# Designing an antibody against a Bacillales N-acetyltransferase

The target is an N-acetyltransferase from Bacillales, possibly a single domain of the full protein. The site spans several strands, nearby loops and a helix, mixing hydrophobic and charged side chains.

Target sequence: MEIKQTVNKFYVGEESQPSAEITFVPAGDQRFIIDHTFVSDDLRGQGMGLQLVERVVQHAREQGKMIVPLCPFAKKTIDQHQHLQDVLVK

The binder is an antibody Fv with a heavy chain (HC) and a light chain (LC), each numbered sequentially rather than by an antibody scheme.

Starting design: VH: QVQLQQPGAELVKPGASVKLSCKASGYISTNAVMHWVKQRPGRGLEWIGRIYDPDAYTKYNEKFKSKATLTVDKPSSTAYMQLSSLTSEDSAVYYCAREELGGKKDKIYWGQGTTLTVSS VL: QAVVTQESALTTSPGETVTLTCRSSTGAITDFDDVNWVQEKPDHLFTGLIGGTTNRLPGVPARFSGSLIGDKAALTITGAQTEDEAIYFCALHYYSLLVFGGGTKLTVL

Predicted starting complex, target first:
């Protein structure tokens, strides 16, 4: 499934009603805040949530920014995958 | 341990605004979120919103978006919630709850609440 | 429009195991979700018990545990004590919002 991007979102499916999405916003000069993650039931167990978090992490690296995961799923995902933690605000 | 201090009571008139405070003390992590919660008798708890301390980044329950404004004063470690255009429906106990980020376990601390009475 | 449902009241006895449940109107609560449990004692004394659905918060007695049971989140008190008489709220993260249940009044007789 193809992950698409808008300004502050990565998503799968229709932009107005995505089947999976992760939303992030710039905060100050140095951070992105992940404030929303959703994966529909029919996409669960396929690693879609992890792929979305990975995409935001890569985006933060490219922009030289750190991540504050206010969304519990994103926080749990980053905590469980050490290779994603280089951008995590501690 | 973090402690959250809220004034015990506020009495205000309909139509006015009020600014409720929540002062954090003790060993405080700056990587934290302050939540605000409304409690009315027999109606349980309603989440009003949260503010991420370092960036003052807010998220509101849509029901409260035009009623509540959340702010922080970093030097005093005090969070504020302003409630505008007060009516009797705003009479309630209001709590702050601080969620500290930056570890695998959540650390959540509650204030003891401010009783707001809106009365003419 | 998530509605979070809890038992309105439960009664137990000292030493017994009691389980409180938390159900979402939007579907099953899973390990994708995050549920917190909070205890309210008289005079508006709130104490966090469980975060992240299963994680006991610092200082919380070991008799409190959080889990998933079927489609619901659950708070289990193993060996209930008289001081556990309180109101227990669950809070569910849903679409970046936090939604509280109506609370369960636990009586320990």
């Amino acid at each position: 499934m193809e992950i698409k991007q808008t300004v502050n979102k990565f998503y799968v499916g229709e932009e107005s009603q995505p089947s999976a999405e992760i939303t992030f916003v710039p905060a100050g000069d140095q951070r992105f805040i992940i404030d929303h993650t959703f994966v529909s039931d029919d996409l669960r167990g396929q690693g879609m949530g992890l792929q979305l978090v990975e995409r935001v992490v890569q985006h933060a690296r490219e922009q030289g920014k750190m991540i504050v995961p206010l969304c519990p799923f994103a926080k749990k995902t980053i905590d469980q995958h050490q290779h994603l933690q280089d951008v995590l605000v501690k | 341990q973090v402690q959250l201090q809220q004034p015990g009571a506020e009495l205000v008139k309909p139509g006015a605004s009020v600014k409720l405070s929540c002062k954090a003390s003790g060993y405080i992590s700056t990587n934290a979120v302050m939540h605000w919660v409304k409690q009315r008798p027999g109606r349980g708890l309603e989440w009003i919103g949260r503010i991420y301390d370092p960036d003052a980044y807010t998220k509101y329950n849509e029901k409260f978006k035009s009623k509540a404004t959340l702010t922080v004063d970093k030097p005093s470690s005090t969070a504020y919630m302003q409630l505008s255009s007060l009516t009797s429906e705003d009479s309630a106990v209001y709590y702050c709850a601080r969620e500290e980020l930056g570890g695998k376990k959540d650390k959540i601390y509650w204030g003891q609440g401010t009783t707001l009475t809106v009365s003419s | 429009q998530a509605v979070v449902t809890q038992e309105s009241a439960l009664t137990t006895s000292p030493g017994e195991t009691v389980t409180l449940t938390c159900r979402s109107s939007t579907g099953a609560i899973t390990d994708f979700d995050d549920v917190n449990w909070v205890q309210e004692k008289p005079d508006h004394l709130f104490t966090g018990l469980i975060g992240g659905t299963t994680n006991r918060l610092p200082g919380v007695p070991a008799r409190f545990s959080g889990s998933l049971i079927g489609d619901k989140a659950a708070l289990t008190i193993t060996g209930a004590q008289t001081e556990d008489e309180a109101i227990y709220f669950c809070a569910l993260h849903y679409y970046s919002l936090l939604v509280f249940g109506g609370g369960t009044k636990l009586t320990v007789l």

Every structure and every effect on binding here is a computer prediction, not a measurement. Each design is built on the current lead, initially the starting design, and compared with it.

## 1. HC Asp55 and LC Phe32

Would threonine in place of HC Asp55, with isoleucine in place of LC Phe32, give a better predicted binder? No, a worse one, and both edits are dropped.

In CDR-H2, threonine keeps aspartate's contact with target Ala27 but loses the salt bridge to Arg31. In CDR-L1, phenylalanine lies against target Thr37, Phe38, Val39 and Phe73, while the shorter isoleucine reaches only Phe73. Either loss could matter.

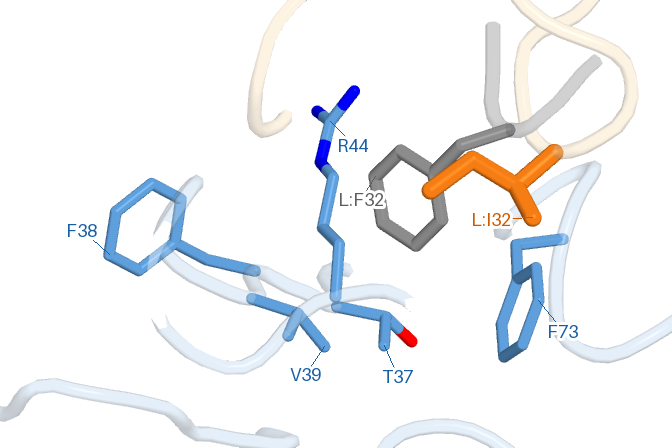
Isoleucine in place of LC Phe32 near target Thr37, Phe38, Val39 and Phe73, with the old side chain gray, the new one orange and target residues blue. Only one of the repeated predictions is pictured each time, with dashes for its possible hydrogen bonds; the text goes by what most predictions agree on, which may be fewer bonds.

## 2. HC Asp55 and LC Tyr95

Do glutamate in place of HC Asp55 and aspartate in place of LC Tyr95 give the target a stronger partner? Yes, a stronger one is predicted, and this becomes the current lead.

Glutamate still touches target Ala27 and trades the Arg31 salt bridge for a hydrogen bond to the Gly28 backbone. Target Arg31 now hydrogen-bonds to HC Tyr52. In CDR-L3, aspartate gives up tyrosine's contact with target Phe38 but adds a hydrogen bond to His36. The credit cannot be divided between the edits.

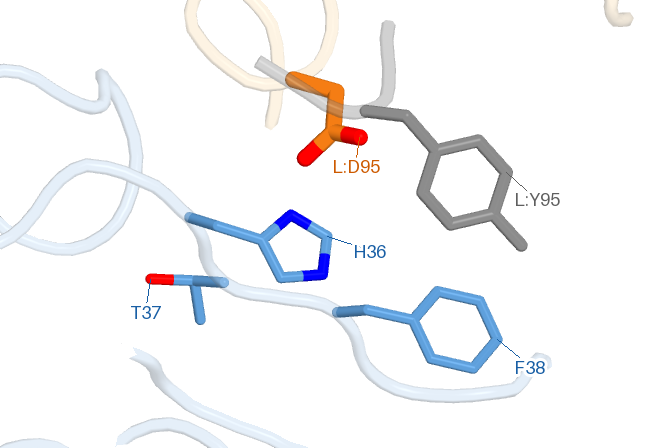
Aspartate in place of LC Tyr95, with target His36, Thr37 and Phe38.

## 3. LC Asp95

Does glutamate in place of LC Asp95 make a poorer binder? No, an equivalent one in the prediction, so aspartate stays.

The longer acid rests against target His36 without the hydrogen bond, while HC Asp106 gains a salt bridge to target Lys75. Keeping the charge may matter more than keeping that particular bond.

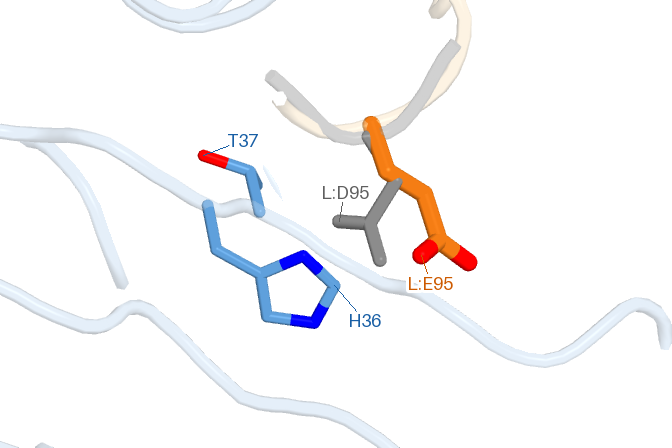
Glutamate in place of LC Asp95, with target His36 and Thr37.

## 4. LC Phe32

What does methionine in place of LC Phe32 do to predicted binding? Essentially nothing, and the current lead stands.

In the current lead, phenylalanine contacts target Val39, Arg44 and Phe73. Methionine keeps Phe73 and meets Lys76 instead of the others. A long, flexible hydrophobic side chain can apparently stand in for the ring.

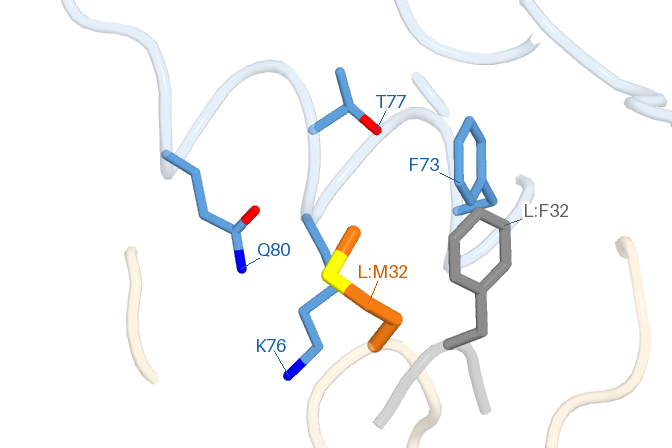
Methionine in place of LC Phe32 near target Phe73, Lys76, Thr77 and Gln80, with the old binder laid onto the new pose.

## 5. HC Val33 and LC Phe32

Would phenylalanine in place of HC Val33, with isoleucine in place of LC Phe32, be expected to bind better? No, far worse, and neither is kept.

The CDR-H1 valine only grazes target Leu70, and LC Phe32 covers target Val39, Arg44 and Phe73. The variant has no reliable placement, so its contacts cannot be read. Design 1 retained a pose with the same isoleucine, hinting that the bulky new ring adds trouble.

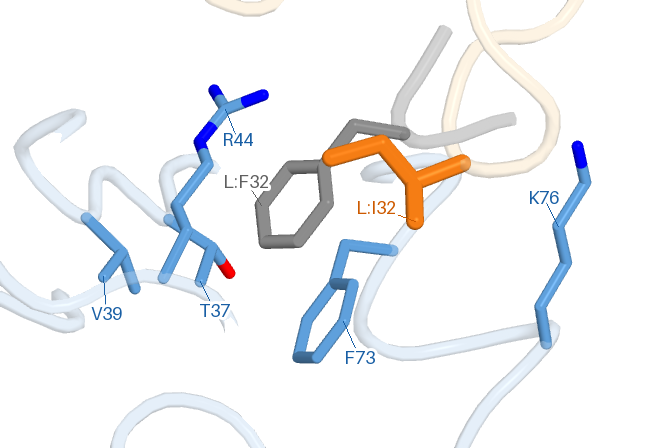
Isoleucine in place of LC Phe32, laid onto the earlier design's pose near target Val39, Arg44 and Phe73.

## 6. HC Gly102

Does glutamine in place of HC Gly102 offer the target a stronger partner? No, the computed binding is equivalent, so glycine remains.

This CDR-H3 glycine brushes target Val89 and Lys90. Glutamine finds no lasting contact, so its amide seems to be tolerated without contributing.

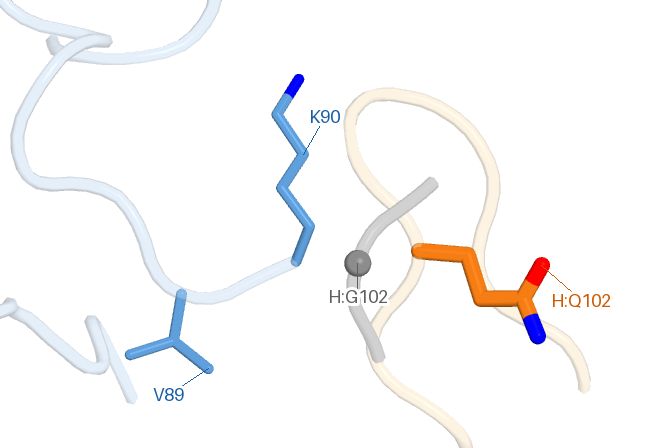
Glutamine in place of HC Gly102, with target Val89 and Lys90.

## 7. HC Tyr52

Does lysine in place of HC Tyr52 make a poorer binder? Yes, a far poorer one is predicted, and tyrosine stays.

The CDR-H2 tyrosine lies on target Ile33 and Val68 and hydrogen-bonds to Arg31. With lysine, the model cannot settle on a pose. Losing the ring and hydroxyl is a plausible cause, perhaps compounded by a positive charge near the arginine.

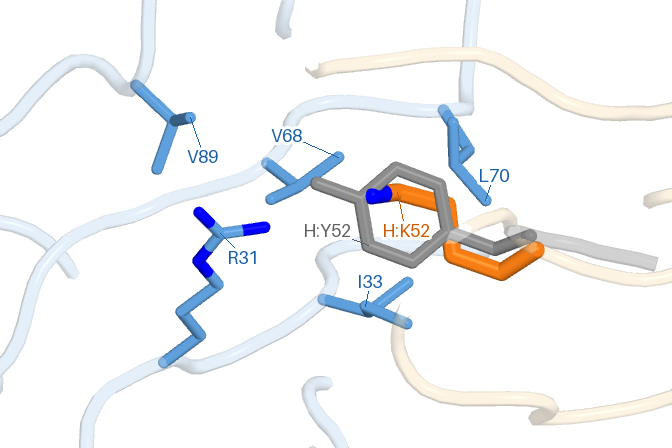
Lysine in place of HC Tyr52, laid onto the earlier design's pose near target Arg31, Ile33 and Val68.

## 8. HC Lys107

What does tyrosine in place of HC Lys107 do to predicted binding? It improves it, and the edit joins the current lead.

Neither side chain at this CDR-H3 position holds a contact with the target, so the effect is probably indirect. Neighboring HC Asp106 gains a salt bridge to target Lys75, and LC Phe32 exchanges target Arg44 for Gln80. Design 3 gained that bridge without improving, so it may not be the whole explanation.

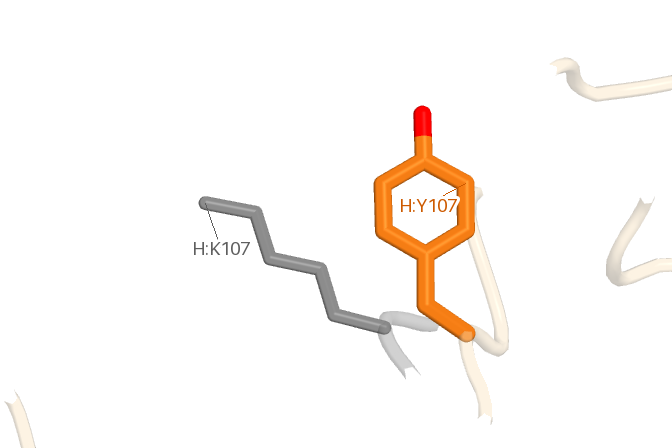
Tyrosine in place of HC Lys107, with no target residue close enough to be drawn.

## 9. HC Tyr52 and HC Gly103

Would arginine in place of HC Tyr52, with serine in place of HC Gly103, give a better predicted binder? No, a far worse one, and both edits are discarded.

Tyrosine engages target Arg31, Ile33 and Val68, and the CDR-H3 glycine's backbone hydrogen-bonds to target Lys75. No dependable pose emerges for the variant. The result echoes design 7, although serine may share the blame.

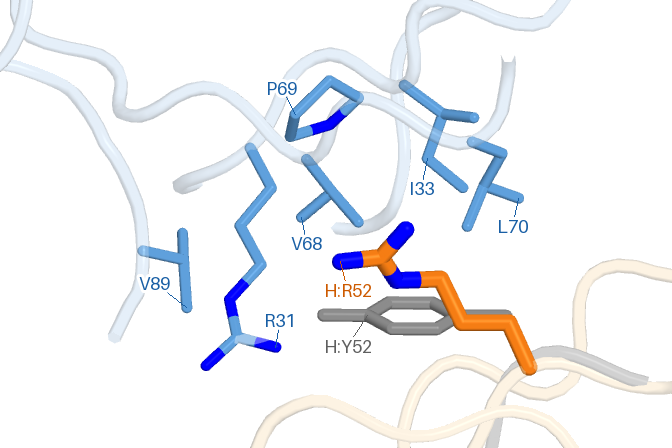
Arginine in place of HC Tyr52, laid onto the earlier design's pose near target Arg31, Ile33 and Val68.

## 10. HC Gly103

Does isoleucine in place of HC Gly103 give the target a stronger partner? No, a weaker one by prediction, so glycine stays.

Isoleucine reaches target Gln85 and Leu88, but the backbone hydrogen bond to Lys75 disappears. The loop may need glycine's freedom to bend more than it needs extra packing.

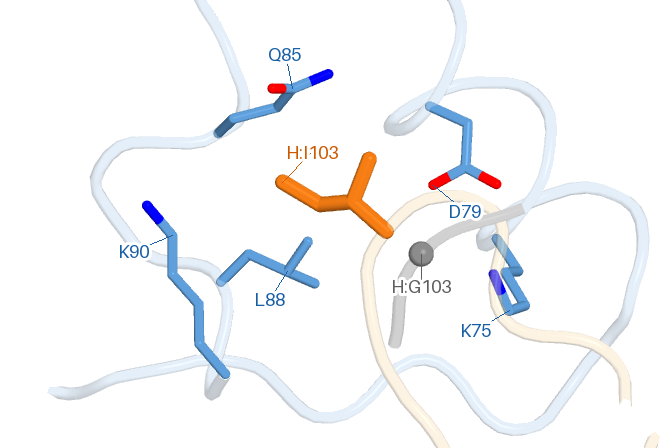
Isoleucine in place of HC Gly103, with target Lys75, Gln85 and Leu88.

## 11. HC Gly102 and LC Asp95

Do leucine in place of HC Gly102 and asparagine in place of LC Asp95 make a poorer binder? Yes, the predicted binding is poorer, and neither carries forward.

Glycine skims target Lys75, and leucine merely skims Lys90. Asparagine preserves aspartate's hydrogen bonds to target His36 and the Thr37 backbone. These contacts do not explain the decline; the lost charge or the added bulk might.

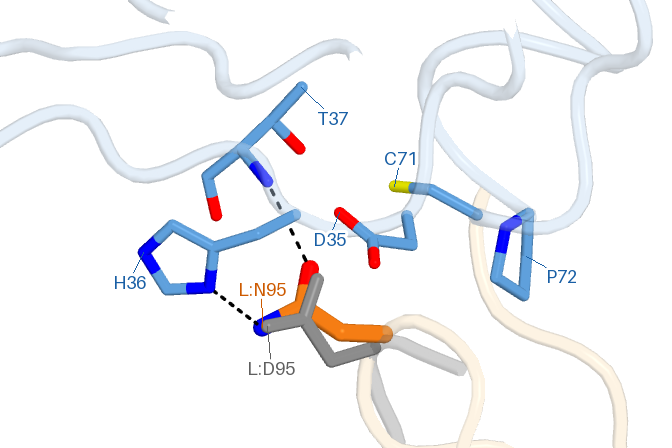
Asparagine in place of LC Asp95, with target Asp35, His36 and Thr37.

## 12. LC Asp95

How does serine in place of LC Asp95 affect computed binding? It impairs it, and aspartate is retained.

Serine keeps the hydrogen bonds to target His36 and Thr37 and adds one to the Asp35 backbone, so contacts alone do not account for the result. Since glutamate was tolerated, the likeliest inference is that this position prefers a negative charge.

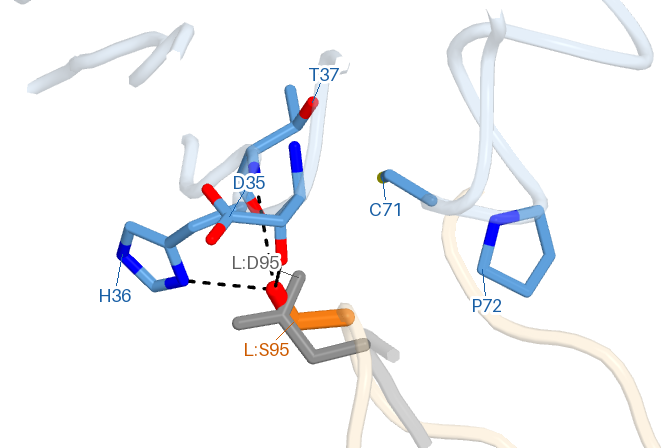
Serine in place of LC Asp95, with target Asp35, His36 and Thr37.

## 13. HC Lys104 and LC Asp33

Would glycine in place of HC Lys104, with glutamate in place of LC Asp33, be expected to bind better? Yes, and both edits enter the current lead.

The CDR-H3 lysine sits at the edge of target Lys75 and Asp79; glycine only grazes Asp79. In CDR-L1, aspartate's faint contact with target Pro72 and Lys76 gives way to a hydrogen bond from glutamate's backbone to Lys76. HC Glu99 gains a salt bridge to target Lys75, while HC Gly103 loses its bond there. Removing a positive charge near these lysines may help, but neither edit is tested alone.

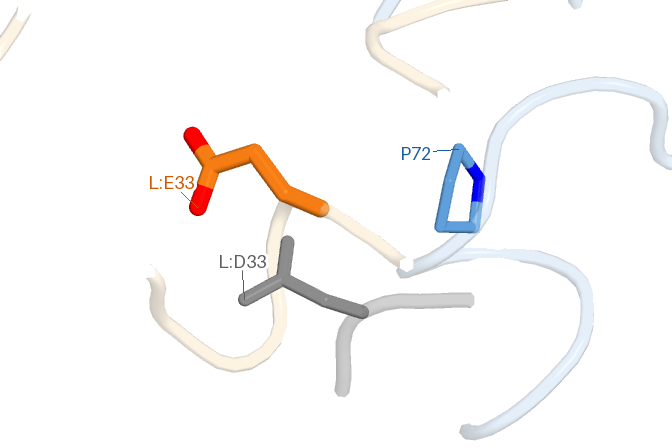
Glutamate in place of LC Asp33, with target Pro72.

## 14. HC Tyr52 and LC Asp95

Do methionine in place of HC Tyr52 and serine in place of LC Asp95 give the target a stronger partner? No, a far weaker one is predicted, and the current lead is unchanged.

Methionine keeps the packing against target Ile33 and Val68 but lacks the hydrogen bond to Arg31. Serine this time loses aspartate's hydrogen bonds and hardly meets target His36. Serine alone cost less on an earlier lead, suggesting that hydrophobic contact is not all tyrosine supplies.

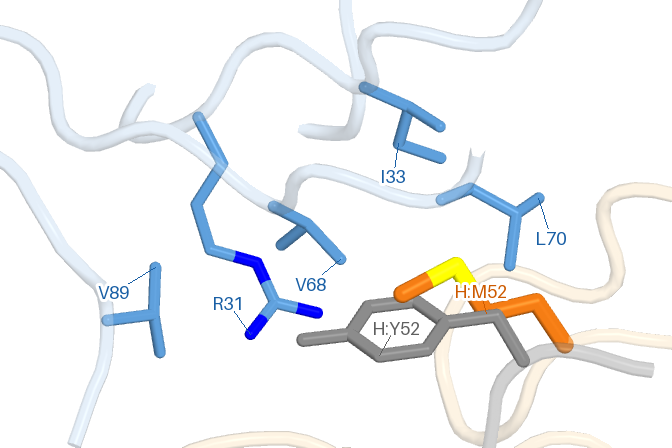
Methionine in place of HC Tyr52, with target Arg31, Ile33 and Val68.

## 15. HC Tyr52 and LC Asp34

Do glycine in place of HC Tyr52 and tyrosine in place of LC Asp34 make a poorer binder? Yes, far poorer in the prediction, so both are set aside.

Glycine abandons target Arg31, Ile33 and Val68. The new CDR-L1 tyrosine still touches target Pro72 but loses aspartate's salt bridge to Lys76. The binder shifts on the target, and either edit could be responsible.

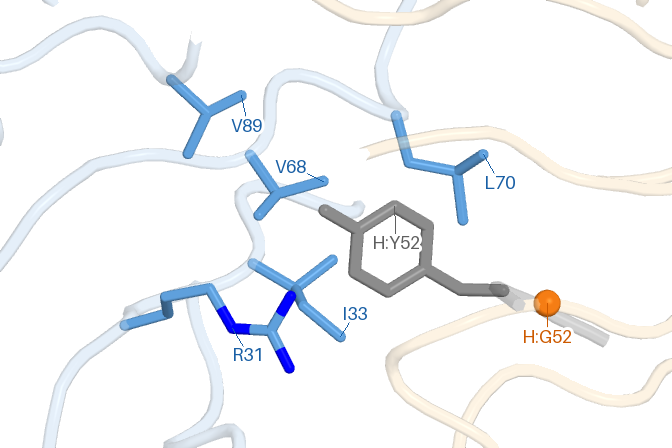
Glycine in place of HC Tyr52, with target Arg31, Ile33 and Val68.

## 16. LC Asp31 and LC Phe32

What do threonine in place of LC Asp31 and leucine in place of LC Phe32 do to predicted binding? They impair it, and the current lead stands.

Aspartate touches target Phe73 and hydrogen-bonds through its backbone to Lys76, whereas threonine only brushes Lys76. Phenylalanine spans target Thr37, Phe38, Val39, Arg44 and Phe73, while leucine retains only Phe73. The lost acid and the reduced coverage may both contribute.

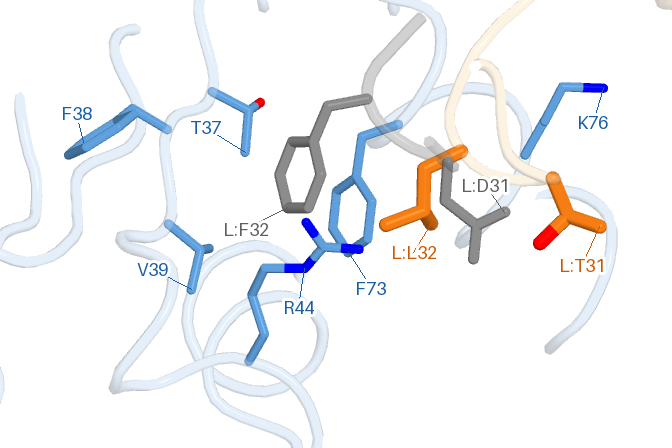
Threonine in place of LC Asp31 and leucine in place of LC Phe32, with target Thr37, Phe38, Val39, Arg44, Phe73 and Lys76.

## What the predictions favor

Design 13 is the best overall, with a confidently modelled interface and far better predicted binding than the start. It carries HC Glu55, Gly104 and Tyr107, and LC Glu33 and Asp95.

Final design: VH: QVQLQQPGAELVKPGASVKLSCKASGYISTNAVMHWVKQRPGRGLEWIGRIYDPEAYTKYNEKFKSKATLTVDKPSSTAYMQLSSLTSEDSAVYYCAREELGGGKDYIYWGQGTTLTVSS VL: QAVVTQESALTTSPGETVTLTCRSSTGAITDFEDVNWVQEKPDHLFTGLIGGTTNRLPGVPARFSGSLIGDKAALTITGAQTEDEAIYFCALHYDSLLVFGGGTKLTVL

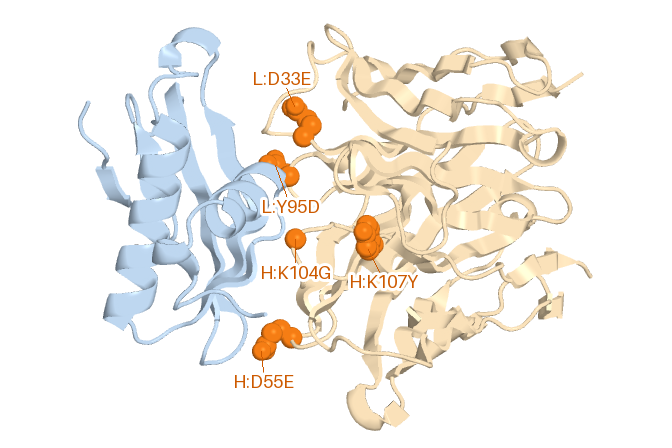
The final complex, with the target pale blue, the binder pale orange and side chains that differ from the start as orange spheres.

On the target's strands, the predictions favor tyrosine at HC 52, combining packing on Ile33 and Val68 with a hydrogen bond to Arg31. HC Glu55 forms a salt bridge with that arginine in the final model, and the unedited HC Tyr57 covers target Val25 and Ile33. Beside target His36, LC 95 does best with an acid.

Around target Phe73, LC 32 suits phenylalanine or methionine. The helix's lysines are met by acids: HC Glu99 and Asp106 pair with target Lys75, and LC Asp34 with Lys76. In CDR-H3, the favored loop has glycine at 103 and has lost its lysines at 104 and 107.

The predictions argue against replacing HC Tyr52, neutralizing LC 95 or putting a bulky residue at HC 103. Branched side chains at LC 32 and a ring at HC 33 also look unfavorable, though these appear only alongside other edits.